# Fitting a nanobody to a DZANK-type domain protein

The target is a DZANK-type domain-containing protein from Bacillales: MIDSIEQRVPELQELKQQLNLAKEQRINLVIKLGEITLGQLRIDEVDISLLKNISDEIIHKDVIIYQTQNAITKFAAQLHHCPNCQQQVEESAKFCGNCGTLNPYFIDPNAQQVICNTCEQLIEAQHMYCPCCGVIQEGN

The starting binder is a 113-residue nanobody: EVQLVESGGGVVQPGGSLRLSCVASRISVYLDTMAWYRQTPGNQRDWLATIDTGGDTGYADSVKGRFTVSRDNAKNTVYLQMNSLRPEDTALYYCRDTDGDYWGQGTLVTVSS

Modelled complex:
């Protein structure tokens, strides 16, 4: 199937499949965390370190999901379409000009970047939350 | 599969306020861009507000300044604070995971004197 000219669509499809797999693996870890937490609560003996180890596995999946989403966005940069109305969105527009939906691919070239203390990903300093692991940002 | 459950709808007088909640299952609300829509009978769903994974927000002109979308990751919940409600805000309100294209079943808001 793979010819000498690599097909761009198959690369995007592989990234989307990787994203879906990582999301499925993450939900399984959340279920595992829930099962273990429930068991510990039933005997009134909560081992925080065990729960934190599972949380770290989930953060690792958050990082994979975040990096895969960024690769998908970068791959489709010139094909930006509004996720709501499917109209083409200008690269510099923060909002769709047709429906006002936030452009999730907008990158502010003047944004200051910091490292998230929890997941260690490079993120924009002004976000309220880390877009990778969801923790509240206190600013830089 | 992802599930979104809206609540907080009800009957309120013009000028009143309501806060809608959207509780997610099988996804953490910080993973995807989340949005609110509303629908009146016989019409398409209208976009109202969006919150992205980093917490940035956007609003439709019809609700800008009156509605506020927010998120509480610890409760896995997205909120829509609606102030200065008008009779034309009467609708069924939906939460949506825009990246996964999942919808809740809606919560009814009626603005009537």
């Amino acid at each position: 199937m793979i010819d000498s000219i690599e097909q761009r669509v198959p690369e995007l499809q592989e990234l989307k499949q990787q994203l879906n797999l990582a999301k499925e693996q993450r939900i399984n870890l959340v279920i595992k965390l829930g099962e273990i937490t429930l068991g510990q609560l039933r005997i009134d003996e909560v081992d925080i370190s065990l729960l934190k180890n599972i949380s770290d596995e989930i953060i690792h999946k958050d990082v994979i999901i975040y990096q895969t989403q960024n690769a998908i966005t970068k791959f489709a940069a010139q094909l930006h379409h509004c996720p709501n109305c499917q109209q083409q969105v200008e690269e510099s527009a923060k909002f769709c000009g047709n429906c006002g939906t936030l452009n999730p691919y907008f990158i502010d070239p003047n944004a200051q970047q910091v490292i998230c203390n929890t997941c260690e990903q490079l993120i924009e300093a002004q976000h309220m939350y880390c877009p990778c692991c969801g923790v509240i940002q206190e600013g830089n | 599969e992802v599930q979104l459950v809206e609540s907080g709808g009800g009957v309120v007088q013009p000028g009143g306020s309501l806060r809608l909640s959207c509780v997610a299952s099988r996804i953490s609300v910080y993973l995807d861009t989340m949005a609110w829509y509303r629908q009146t009978p016989g019409n398409q769903r209208d976009w109202l507000a969006t919150i992205d994974t980093g917490g940035d927000t956007g609003y439709a002109d019809s609700v800008k300044g009156r509605f506020t979308v927010s998120r509480d990751n610890a409760k896995n919940t997205v909120y829509l604070q609606m102030n200065s409600l008008r009779p034309e805000d009467t609708a069924l309100y939906y939460c949506r995971d825009t990246d996964g294209d999942y919808w809740g079943q809606g919560t009814l808001v009626t603005v009537s004197s």

The site combines helical target residues, including R26 and D62, with a cysteine-rich loop running through M128 to G134. The nanobody's first binding loop, CDR1, reaches both parts, while CDR2 lies against the target loop, supported by framework residues R71 and N73. Residues are numbered sequentially along each chain, without an antibody numbering scheme.

All structures and binding outcomes here are computed estimates, and none has been measured. Each design is compared with the template, the best design so far, which at first is the starting nanobody.

## CDR1 and the contact with target P131

The first design changes V to I at position 29, in CDR1, and is predicted to be very harmful. Binder V29 has no consistent contact with the target, yet with isoleucine the nanobody cannot be placed reliably. The contacts do not explain this, although the extra carbon might disturb the shape of the loop.

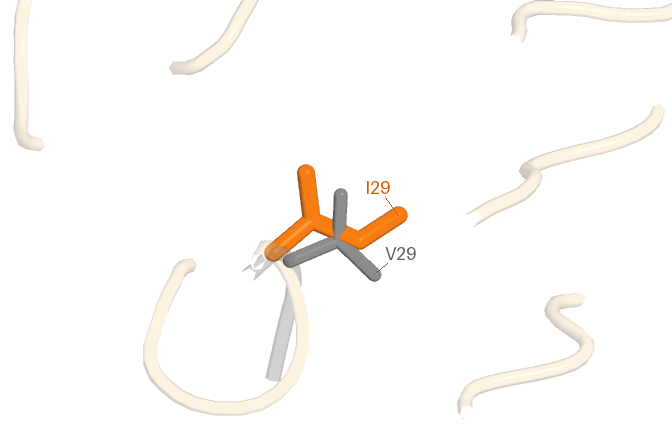
V to I at binder position 29, with the old side chain gray and the new one orange; target residues, blue in these close-ups, are too distant to be drawn here. These views use one predicted model apiece and draw its polar contacts as dashes; the text follows the consensus of the predictions, so the two can differ.

Changing Y to L at position 30, next along CDR1, is predicted to be strongly harmful. Binder Y30 hydrogen-bonds to target R26 and D62 and rests against D62, C132, C133 and G134, linking both parts of the site. With leucine, no convincing binding arrangement emerges. Leucine is hydrophobic but lacks the ring and hydroxyl that probably make this link possible.

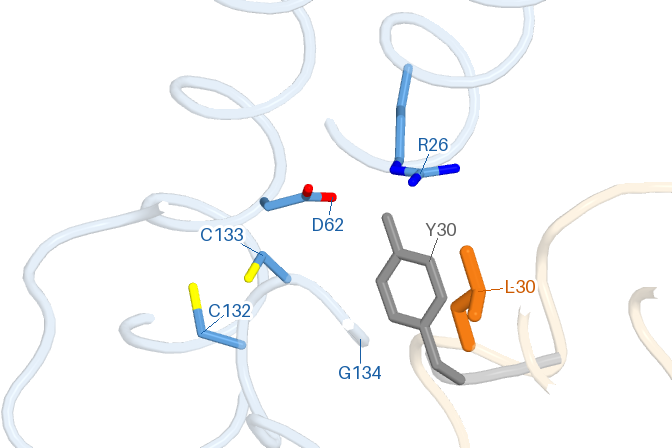
Y to L at binder position 30, with target R26, D62, C132, C133 and G134.

In CDR2, T to F at position 53 is predicted to be very harmful. Binder T53 sits against target P131, whereas the phenylalanine version has no dependable placement. A large ring may simply not fit where the small threonine meets the proline.

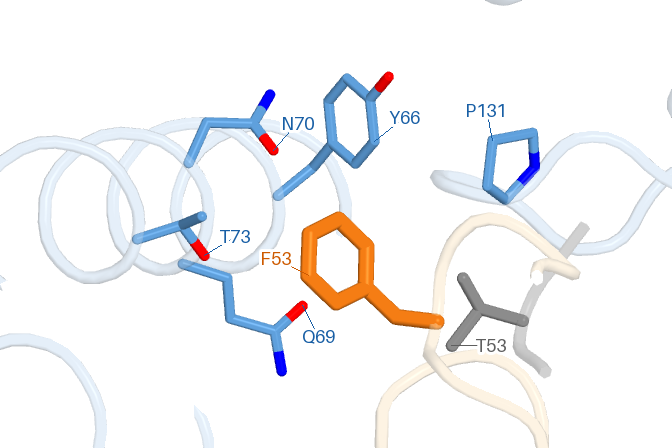
T to F at binder position 53, with target Y66, Q69, N70, T73 and P131.

The next design combines L to M at position 31 in CDR1, G to E at position 58 in CDR2, and R to N at position 96 in CDR3. Together they are predicted to be helpful. The flexible methionine lies against target R26, as leucine does. Binder G58 only grazes target F95, and binder R96 only grazes target P83 and N84; neither replacement keeps a regular contact.

The nanobody also shifts, and its framework W47 loses contact with target G100. These contacts offer no clear reason for the gain, and no single change can take the credit. All three carry forward into the new template.

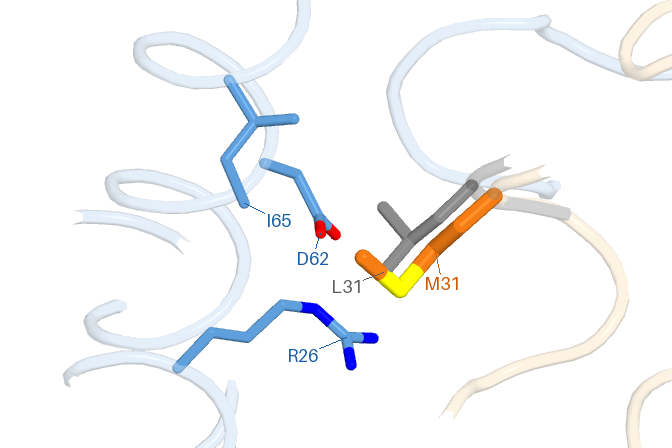
L to M at binder position 31, with target R26, D62 and I65.

## Around target R26 and the M128–Y129 backbone

Y to P at position 30 is predicted to be severely harmful. The template's tyrosine bonds to target R26 and D62 and lies against D62, C133 and G134, but the proline variant yields no trustworthy complex. Proline removes the aromatic ring and hydroxyl and also restricts the backbone, any of which could matter.

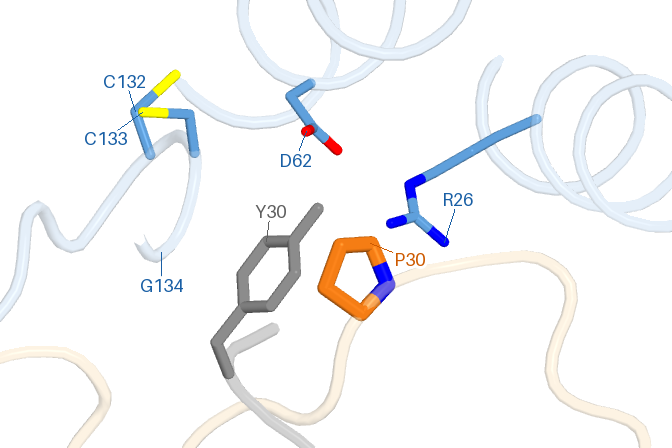
Y to P at binder position 30, overlaid on the template's pose, with target R26, D62, C132, C133 and G134.

Changing R to K at position 26 of the binder's CDR1 is predicted to be harmful. This arginine brushes target I27 and I31, while lysine brushes only I27. The nanobody shifts, bringing its D56 near target E124. Repulsion between those two acidic residues may contribute, even though the change itself preserves charge.

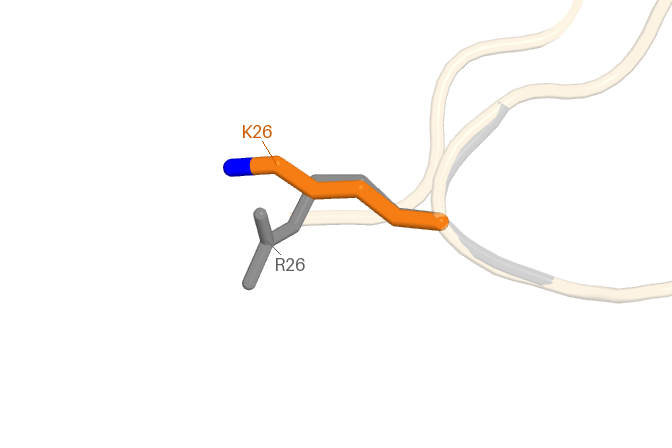
R to K at binder position 26, with the template overlaid on the new pose and no target residue near enough to draw.

A design with G to N at position 54, in CDR2, is predicted to be very harmful. The backbone of binder G54 hydrogen-bonds to the backbone of target M128 and Y129. With asparagine, the nanobody has no reliable position on the target. Asparagine can in principle make the same backbone bonds, so the contacts leave the cause open.

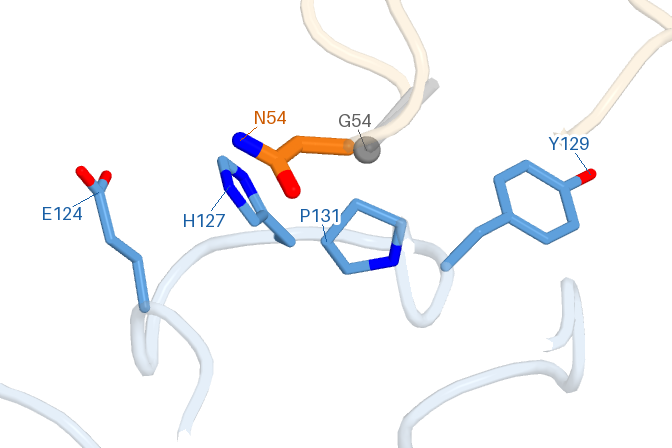
G to N at binder position 54, overlaid on the template's pose, with target E124, H127, Y129 and P131.

Back in CDR1, S to I at position 28 is predicted to be strongly harmful. Binder S28 hydrogen-bonds to target R26, and the isoleucine variant finds no credible fit. Replacing a small polar side chain with a branched hydrocarbon probably costs that bond and may crowd the arginine.

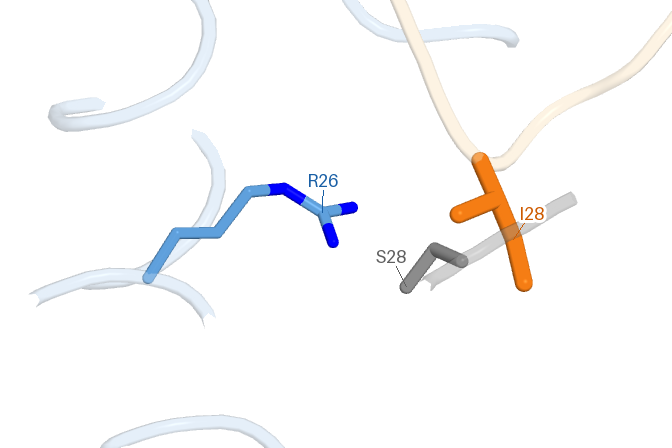
S to I at binder position 28, with target R26.

## CDR2 beside the target loop

G to Y at position 54 is predicted to be very helpful. Binder Y54 keeps glycine's backbone bonds with target M128 and Y129. It adds packing against target E124, H127 and P131, plus a hydrogen bond to the backbone of E124. Nearby, binder D56 gains a hydrogen bond to target H127.

Tyrosine seems to suit this spot because its broad ring covers surface that glycine leaves bare, while its hydroxyl can reach a polar partner. This also argues against size alone as asparagine's problem. The Y54 design becomes the template.

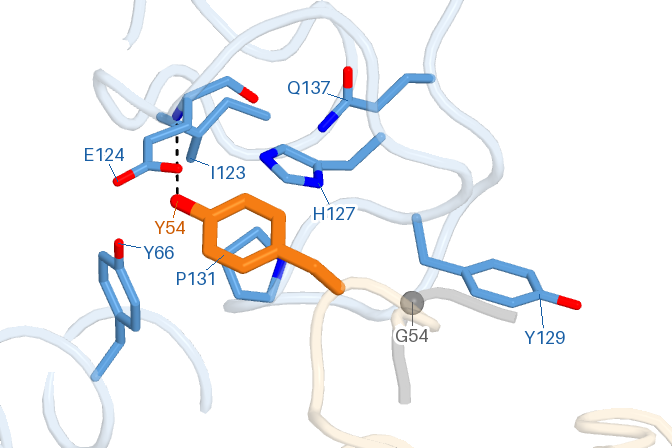
G to Y at binder position 54, with target Y66, I123, E124, H127, Y129, P131 and Q137.

Another design makes three changes: S to T at position 28, Y to H at position 54, and E to L at position 58. The set is predicted to be very harmful, and leaves no well-defined complex. In the template, S28 bonds to target R26, Y54 lies over target E124, H127 and P131, and E58 has no lasting contact. Threonine keeps a hydroxyl and histidine keeps a ring, but their shapes differ from the originals. The loss cannot be assigned to any one change.

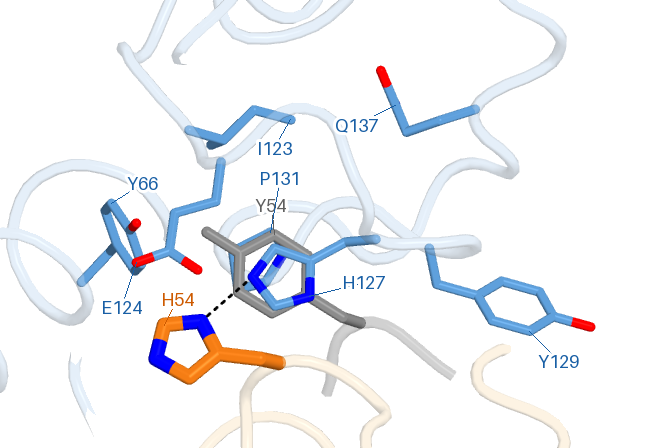
Y to H at binder position 54, with target Y66, I123, E124, H127, Y129, P131 and Q137.

Changing G to E at position 55, in CDR2, is predicted to be harmful. Binder G55 makes only glancing contact with target Y129. The glutamate lies against target I72 and T73 and hydrogen-bonds to T73, but with the nanobody in a different orientation. Its new contacts apparently do not make up for leaving the earlier arrangement.

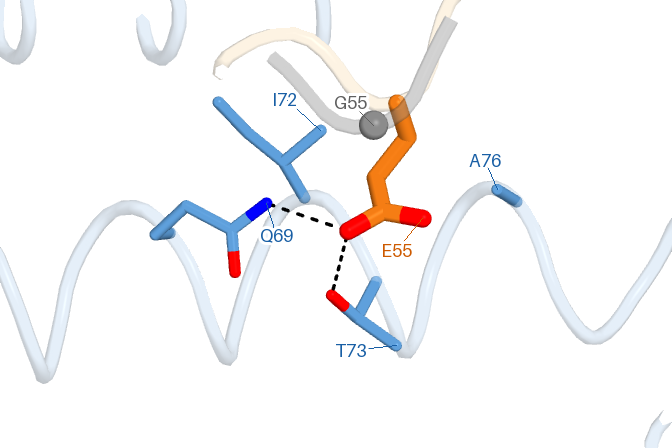
G to E at binder position 55, with the template overlaid on the new pose and target Q69, I72, T73 and A76.

## Across the CDR1 and CDR2 contacts

Y to D at position 30 is predicted to be strongly harmful. Tyrosine's bonds to target R26 and D62 and its packing disappear, and aspartate holds no stable contact in their place. It is shorter than tyrosine, and its negative charge may be unwelcome near target D62.

The nanobody shifts, and its D32 gains a salt bridge to target K23. Meanwhile, binder Y54 loses its backbone bond to target M128, binder R71 comes away from target Y129, and binder N73 loses its bond to the backbone of target G134. Y30 therefore seems to help position the wider interface.

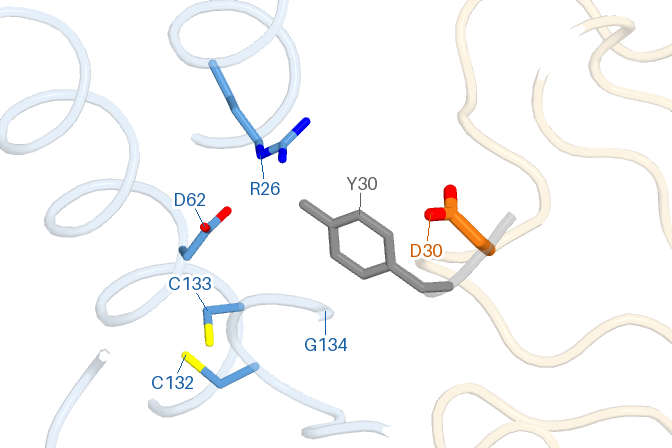
Y to D at binder position 30, with target R26, D62, C132, C133 and G134.

G to V at position 55 is predicted to be very harmful. Glycine's light touch on target Y129 gives way to a valine with no consistent partner, and the nanobody again sits differently. Taken with the glutamate result, this suggests that CDR2 needs glycine's small size or backbone freedom here.

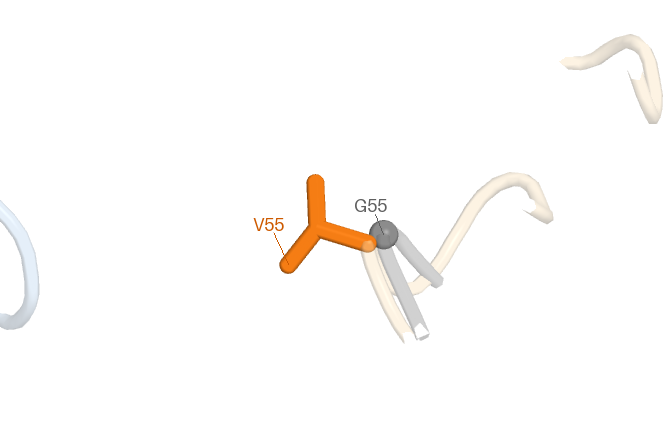
G to V at binder position 55, with the template overlaid on the new pose and no target residue near enough to draw.

Combining Y to G at position 30, T to M at position 33 in CDR1, and G to Y at position 55 is predicted to be severely harmful. The nanobody cannot be placed with confidence. Binder T33 has no regular contact to lose, but the other changes remove the side chain that bonds to target R26 and D62 and add bulk beside target Y129. Either could plausibly do damage, though this design cannot separate the three effects.

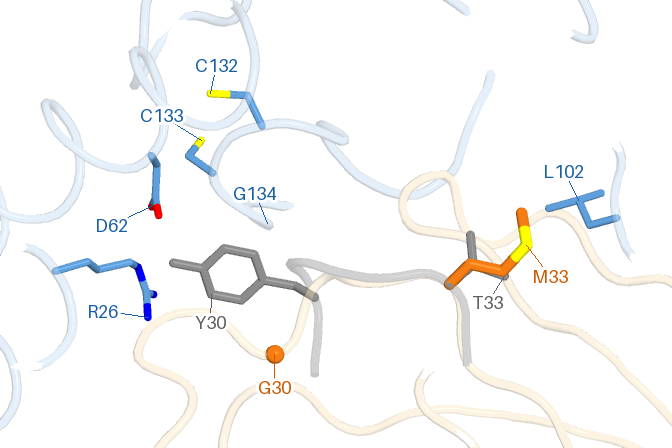
Y to G at binder position 30 and T to M at position 33, overlaid on the template's pose, with target R26, D62, L102, C132, C133 and G134.

A design with Y to E at position 30, Y to N at position 54, and E to A at position 58 is predicted to be very harmful. No reliable complex results. Binder E58 has no steady partner, but both tyrosines do, one around target D62 and the other around target H127. Losing both rings is a likely cause, although the changes are not tested separately on this template.

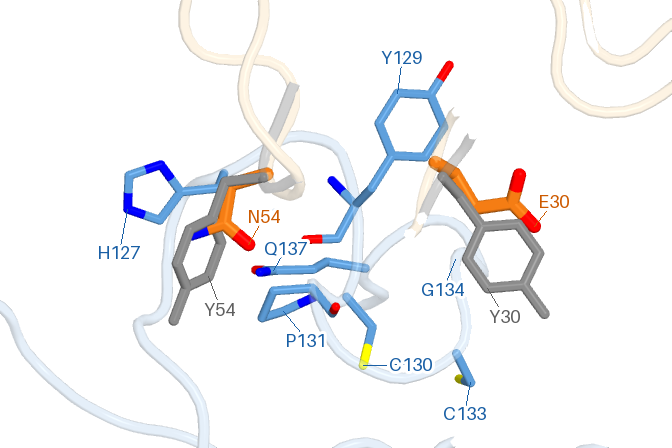
Y to N at binder position 54 and Y to E at position 30, overlaid on the template's pose, with target H127, Y129, C130, P131, C133, G134 and Q137.

Together, R to K at position 26, Y to P at position 54, and G to N at position 55 are predicted to be strongly harmful, leaving the nanobody's placement uncertain. In the template, R26 and G55 only skim target I27 and Y129, respectively, while Y54 is closely engaged. Proline lacks both an aromatic ring and a backbone NH, so it could upset the packing and the pairing with target M128 and Y129. The other two changes may also contribute.

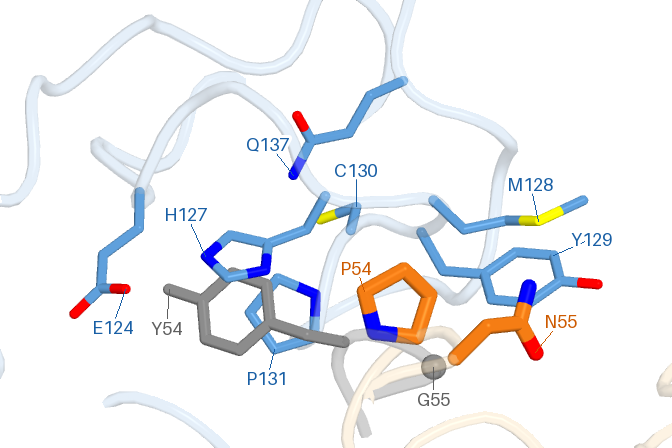
Y to P at binder position 54 and G to N at position 55, overlaid on the template's pose, with target E124, H127, M128, Y129, C130, P131 and Q137.

On its own, Y to T at position 54 is predicted to be harmful. Threonine retains the backbone bonds to target M128 and Y129, still touches H127 and P131, and forms a hydrogen bond to H127. It loses both the packing against target E124 and the bond to that residue's backbone. Reaching E124 thus appears to be part of tyrosine's advantage, and the template keeps Y54.

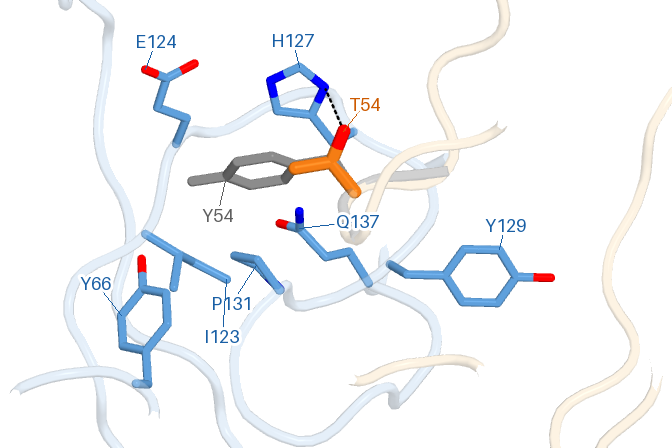
Y to T at binder position 54, with target Y66, I123, E124, H127, Y129, P131 and Q137.

## The whole interface

The best design carries L to M at position 31, G to Y at position 54, G to E at position 58, and R to N at position 96. It is predicted to be a large improvement on the starting nanobody, with moderate confidence in the modelled interface.

Its sequence is: EVQLVESGGGVVQPGGSLRLSCVASRISVYMDTMAWYRQTPGNQRDWLATIDTYGDTEYADSVKGRFTVSRDNAKNTVYLQMNSLRPEDTALYYCNDTDGDYWGQGTLVTVSS

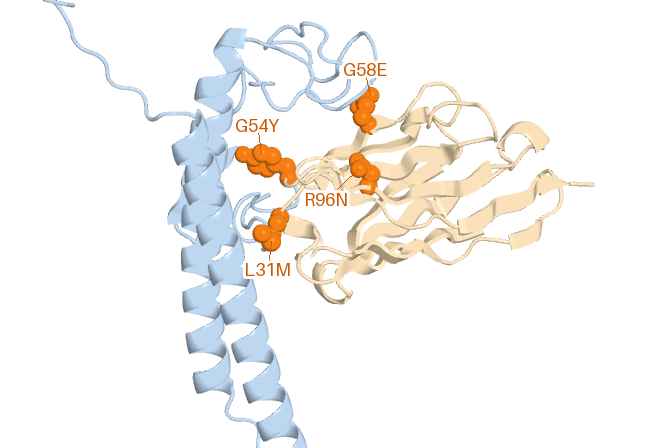
The whole final complex, with the target pale blue, the binder pale orange, and side chains that differ from the start as orange spheres.

For this target, the predictions favor a binder anchored by two tyrosines. At binder position 30, a ring with a hydroxyl links target R26 and D62 to the loop at C133 and G134. At binder position 54, tyrosine covers target H127 and P131 and reaches E124, while its backbone pairs with M128 and Y129.

Around these anchors, the predictions favor keeping small binder residues: a polar S28 to bond with target R26, a compact T53 against target P131, and glycine at position 55. Supporting contacts come from binder M31 on target R26, binder D56 at target H127, and framework R71 and N73 at target Y129 and G134.

They argue against replacing either tyrosine with a smaller or nonaromatic residue, and against adding bulk at binder positions 28, 53 or 55. Even conservative changes at binder R26 and V29 are predicted to be harmful, so a position with little target contact should not be assumed free to vary.